# Side-chain replacements in a minibinder against a MoaD/ThiS family protein

The target is a MoaD/ThiS family protein from Thermosipho africanus.

Target sequence: MLVKFVGSIKYLLGKSSIEIDFKGENDLFKQISKKLNKEVLIKIDKENKKTFLIINDTQPIKLSVVILNNGENILRKSKIEDGELAIILPVGGG

Starting binder: QSEEERLKAQLYSMIVEYLGIRSPRNLRILRRVVERSEVTAHNFQEAASDIVGEYRRAVRRADAQ

In silico complex, binder last:
Amino acid sequence: MLVKFVGSIKYLLGKSSIEIDFKGENDLFKQISKKLNKEVLIKIDKENKKTFLIINDTQPIKLSVVILNNGENILRKSKIEDGELAIILPVGGG
Amino acid sequence: QSEEERLKAQLYSMIVEYLGIRSPRNLRILRRVVERSEVTAHNFQEAASDIVGEYRRAVRRADAQ
């Protein structure tokens, strides 16, 4: 699985992409955390239709992100599938 | 600039980067799709994937002409 970091998040994490051996969504963020050498988790708030990335370094940082799996929003999927995962931190316009 | 215009600018920029859009034609297609979309703070994350889908359909139509 190719995991892409789009927007300013790539500078926060120090990588624009990582490649992992996808073994299901329960293992996914453990492998991402290992590749980034820092704890990375997601939190999905289906009621408010929000996805957050939580980065635990010295202090937890909670970021509002868009996550697309093979171009589809994970908010609308029953499970994450192998292929591509894009984690997108929108930057301000203007 | 209204909040909706600011959110649309964010979506435009992130989708250009996500898809690697470079051609002037395709940039215009994306801008038109974004302009027509309803974007609020509430629907922002879902609007992103909806706009990607509409953009891809519009590009396919343009390629077929």

Every structure and outcome below comes from comparing computed models, and none is measured.

Trial 1. Following Y18H and E46D, predicted binding falls far below that of the starting binder, which remains the current lead. Originally, Y18 in helix 1 rests against target V6, L68, A86 and I88 and hydrogen-bonds to E84, while E46 in helix 3 forms salt bridges with target K49 and R76. Smaller side chains may fall short of these partners, but the variant cannot be placed reliably.

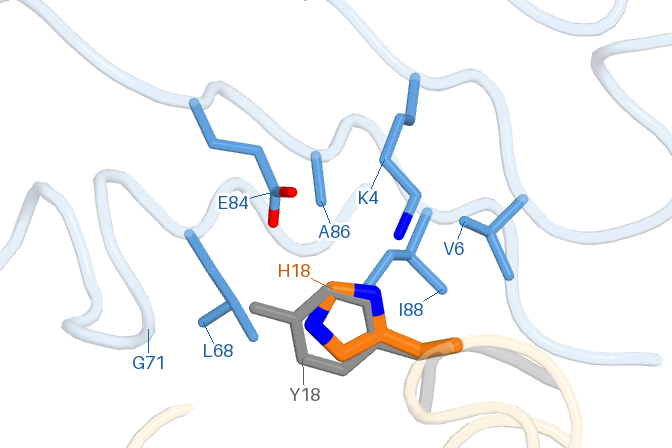
Y18H near target V6, L68, E84 and I88, with the old side chain gray, the new one orange and target residues blue. Here and below, any dashes link polar atoms that lie close in one sampled model; the text goes by what most predictions agree on, which may be fewer bonds.

Trial 2. With A48L and D50S, the binder is expected to bind less tightly, and both are dropped. In helix 3, the larger L48 meets target I88 instead of V66, and neutral S50 gives up the salt bridge to target R76. Binder Y18 also loses target I88, so crowding may add to the lost charge pair.

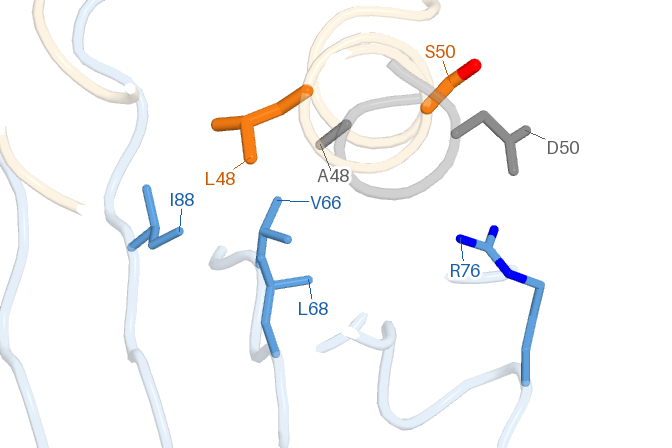
A48L and D50S near target V66, R76 and I88.

Trial 3. The variant with M14V and H42R has higher predicted affinity and becomes the current lead. In helix 1, V14 keeps methionine's contacts with target I88 and P90 but releases V66. Position 42 in helix 3 only grazes the target before and after. Compact valine may suit this nonpolar patch, although the contacts do not explain the gain.

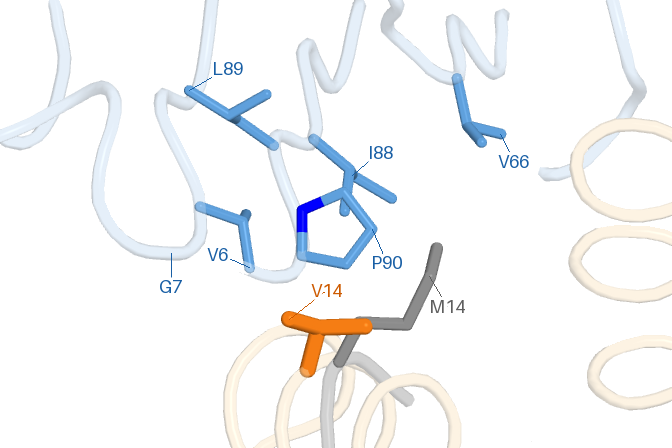
M14V near target V66, I88 and P90.

Trial 4. The calculations indicate that S49R and D50E strongly disfavor complex formation, and neither is kept. In the current lead, S49 of helix 3 hydrogen-bonds to target N73 and D50 pairs with target R76. A long, positive arginine could disturb both interactions, but the variant has no dependable placement to confirm this.

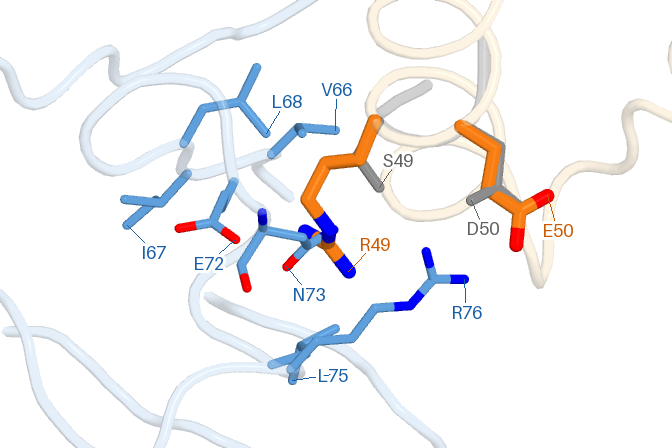
S49R and D50E, laid onto the earlier design's pose, near target N73 and R76.

Trial 5. Following E17H and A48V, predicted binding is reduced, so the current lead stands. E17 in helix 1 contacts target V6, hydrogen-bonds to the G7 backbone and forms a salt bridge with K10, whereas histidine merely brushes V6. Binder V48 still meets target V66, making the lost carboxylate the likelier cause.

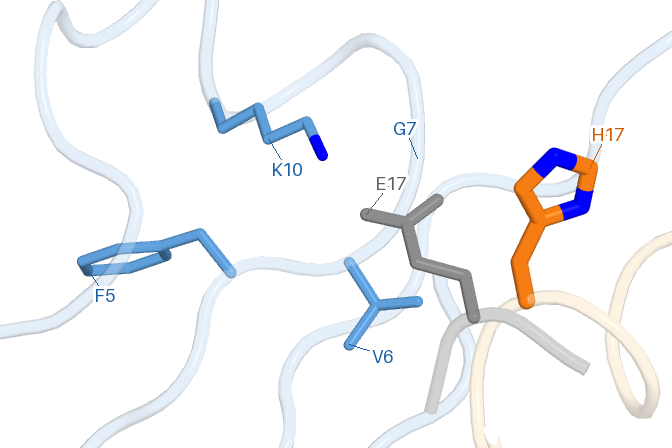
E17H near target V6, G7 and K10.

Trial 6. With Q45S and Y55F, the binder is predicted to bind far more tightly, and both enter the current lead. Q45 in helix 3 reaches target K50, T51, S64, V65 and V66, and its backbone bonds to N73. Serine keeps only N73, adding a side-chain hydrogen bond to it. Position 55, in the same helix, has no lasting target contact either way. A short polar residue may seat the helix better, though F55 could contribute indirectly.

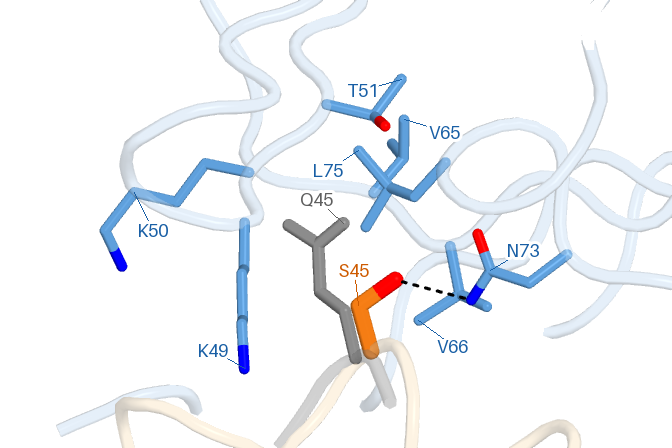
Q45S near target T51, V66 and N73.

Trial 7. The variant with Q10N and R42K has predicted affinity similar to that of the current lead and is not adopted. Shortening binder Q10 in helix 1 leaves only a glancing contact with target P90 and V91, while position 42 stays peripheral. Both sites seem to tolerate conservative replacement.

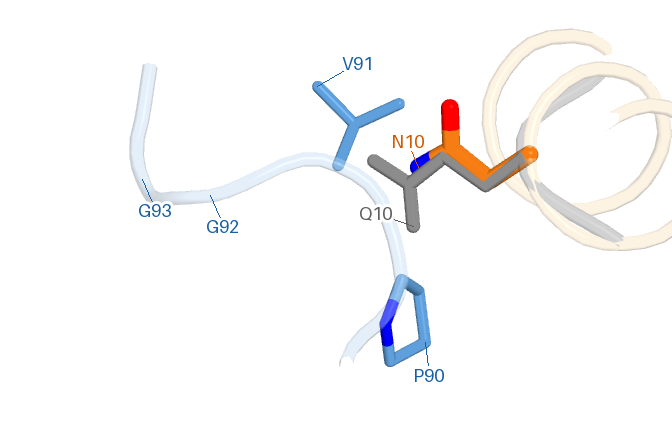
Q10N near target P90 and V91.

Trial 8. In the calculations, S49D and D50E weigh heavily against complex formation, and both are discarded. Binder D49 stays against target N73 and gains a salt bridge to R76, but binder E50 and E46 both lose theirs to that arginine. The new charge pair apparently cannot make up for the two lost.

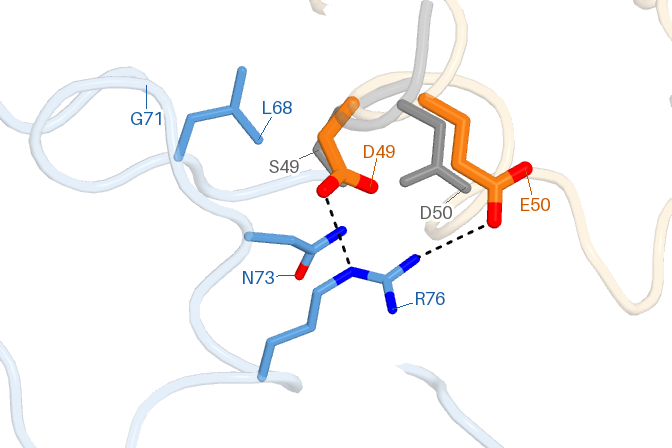
S49D and D50E near target N73 and R76.

Trial 9. Following E17D and S45F, predicted binding is greatly reduced, leaving the current lead unchanged. Aspartate may be too short to reach target G7 and K10, and phenylalanine lacks the hydroxyl that bonds to target N73. No reliable complex emerges, so both explanations are tentative.

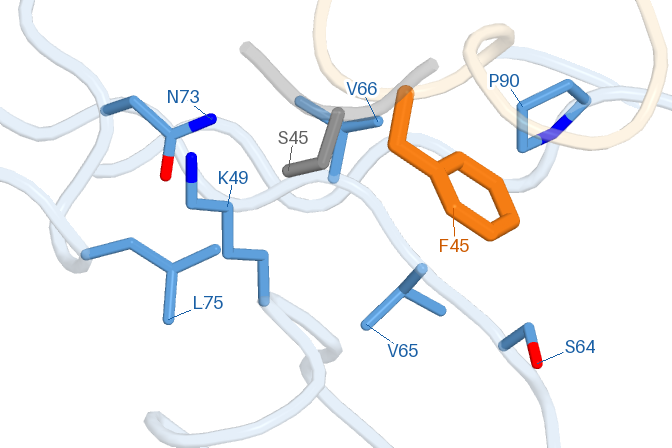
S45F near target V66, N73 and L75.

Trial 10. With Y18N and D50E, the binder is expected to bind much less tightly, and neither is retained. Asparagine removes the ring that covers target V6, L68 and A86, and glutamate lengthens the acid paired with target R76. The variant's position on the target is uncertain, and either replacement could be responsible.

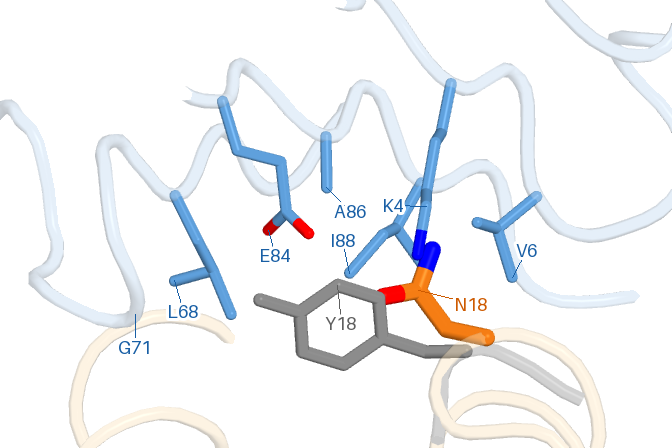
Y18N, laid onto the earlier design's pose, near target V6, L68, E84 and A86.

Trial 11. The variant with S45Y and D50W has far lower predicted affinity and is set aside. Binder Y45 reaches target S64, V65 and V66 but loses the side-chain bond to N73, and W50 forfeits the salt bridge to target R76. Binder F44 also leaves target V66, suggesting that the added bulk disturbs neighboring contacts.

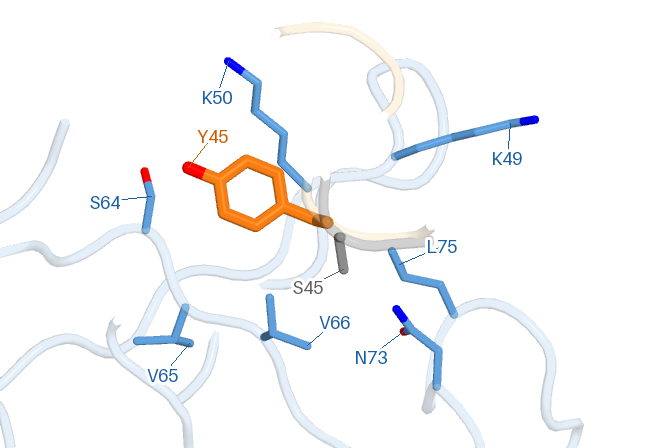
S45Y near target S64, V65, V66 and N73.

Trial 12. The calculations indicate that S45A and S49A disfavor complex formation, so both serines stay. Binder A45 trades its hydrogen bonds to target N73 for contact with V66, and A49 only skims N73. Binder E46 also loses its salt bridge to target K49. Small size alone appears insufficient here, and at least one hydroxyl probably matters.

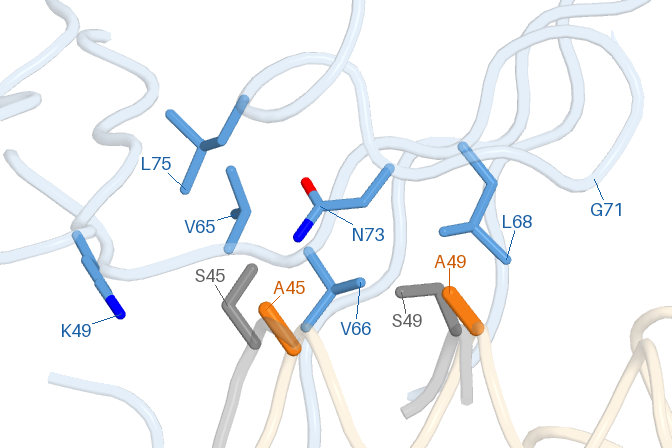
S45A and S49A near target V66 and N73.

Trial 13. Following S45R and R56N, predicted binding drops sharply, and the current lead is kept. Binder R45 abandons target N73 for S64 and V66, while position 56 in helix 3 loses a faint contact with target G71. Binder F44 separates from target V66, and E46 from target R76, again suggesting that a long residue at 45 unsettles the helix.

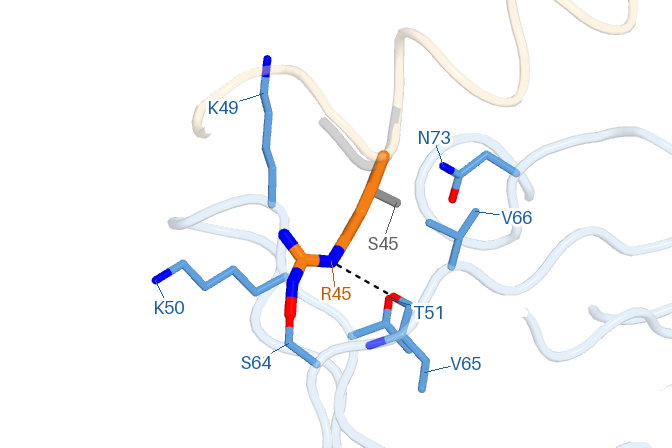
S45R near target S64, V66 and N73.

Trial 14. With Q10F and E46Q, the binder is modelled as binding far less tightly, and both are dropped. Binder F10 meets target P90 and V91, as glutamine does. Neutral Q46 still lies against target R76 but loses both salt bridges and the contact with K49. That uncompensated loss is a plausible cause, though F10 cannot be excluded.

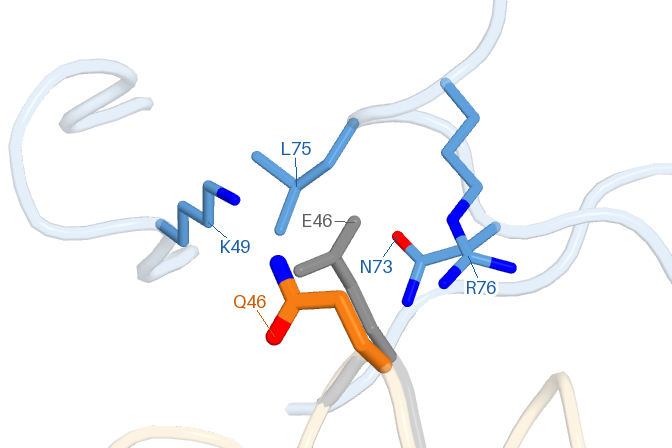
E46Q near target K49 and R76.

Trial 15. The variant with V14F and R42T has lower predicted affinity and is not carried forward. Binder F14 touches target I88 and P90, as valine does, and T42 remains peripheral. Binder A48 loses target V66, so the larger ring may hold the surfaces slightly apart.

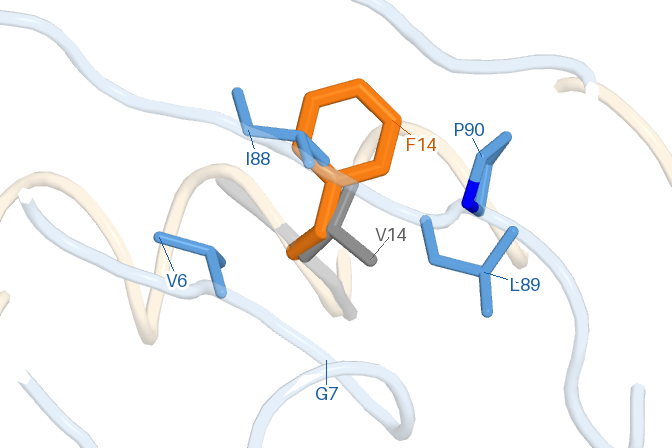
V14F near target I88 and P90.

Trial 16. According to the calculations, S13P and E46Y favor complex formation, and both join the current lead. Position 13 in helix 1 has no persistent target contact before or after. Binder Y46 gives up both salt bridges but lies against target K49 and R76 and newly reaches L75. A ring covering leucine and the nonpolar stems of these basic residues may compensate as glutamine cannot, although proline's share is unresolved.

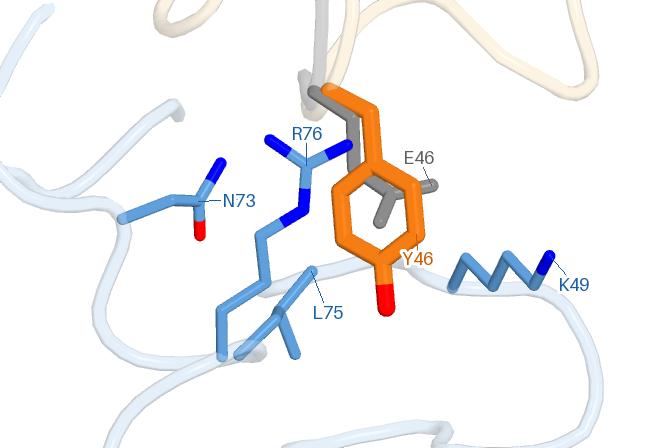
E46Y near target K49, L75 and R76.

Trial 17. Following A41I and Y46R, predicted binding is greatly reduced, and neither is adopted. Position 41 in helix 3 loses a marginal contact with target K50. Binder R46 leaves target K49 and L75 and brings a positive charge close to R76. Repulsion and the lost ring contacts probably both contribute.

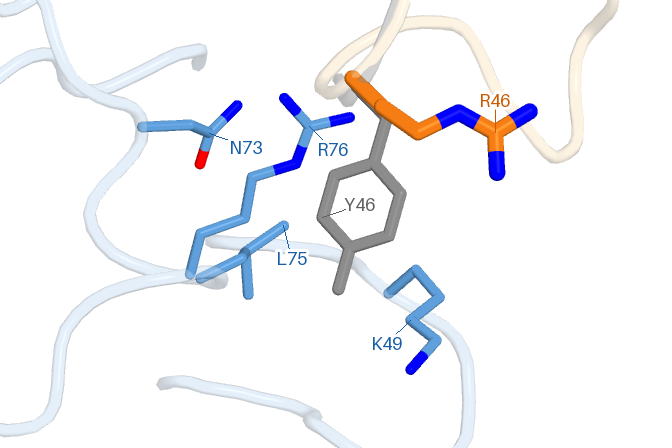
Y46R near target K49, L75 and R76.

The best design overall comes from trial 16. It carries S13P, M14V, H42R, Q45S, E46Y and Y55F, has a confidently modelled interface and is predicted to bind far better than the starting binder.

Final binder: QSEEERLKAQLYPVIVEYLGIRSPRNLRILRRVVERSEVTARNFSYAASDIVGEFRRAVRRADAQ

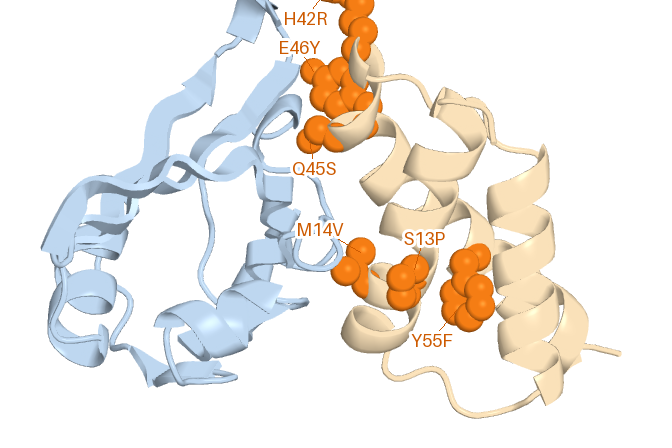
The whole final complex, with the target pale blue, the binder pale orange and the side chains that differ from the start as orange spheres.

Because replacements come in pairs, preferences at single positions remain inferences. In binder helix 1, the predictions favor a compact nonpolar residue at 14 against target I88 and P90, glutamate at 17 for target G7 and K10, and tyrosine at 18 to cover the target's nonpolar strand residues and bond to E84.

In binder helix 3, they favor keeping F44 and a small A48 against target V66, with serines at 45 and 49 beside target N73. Position 46 fares best as tyrosine across target K49, L75 and R76, with glutamate as an alternative, and position 50 as aspartate paired with target R76. The predictions argue against bulk at binder positions 14, 45 and 48, smaller side chains at 17 and 18, positive charge near target R76, and replacing binder D50, even with glutamate.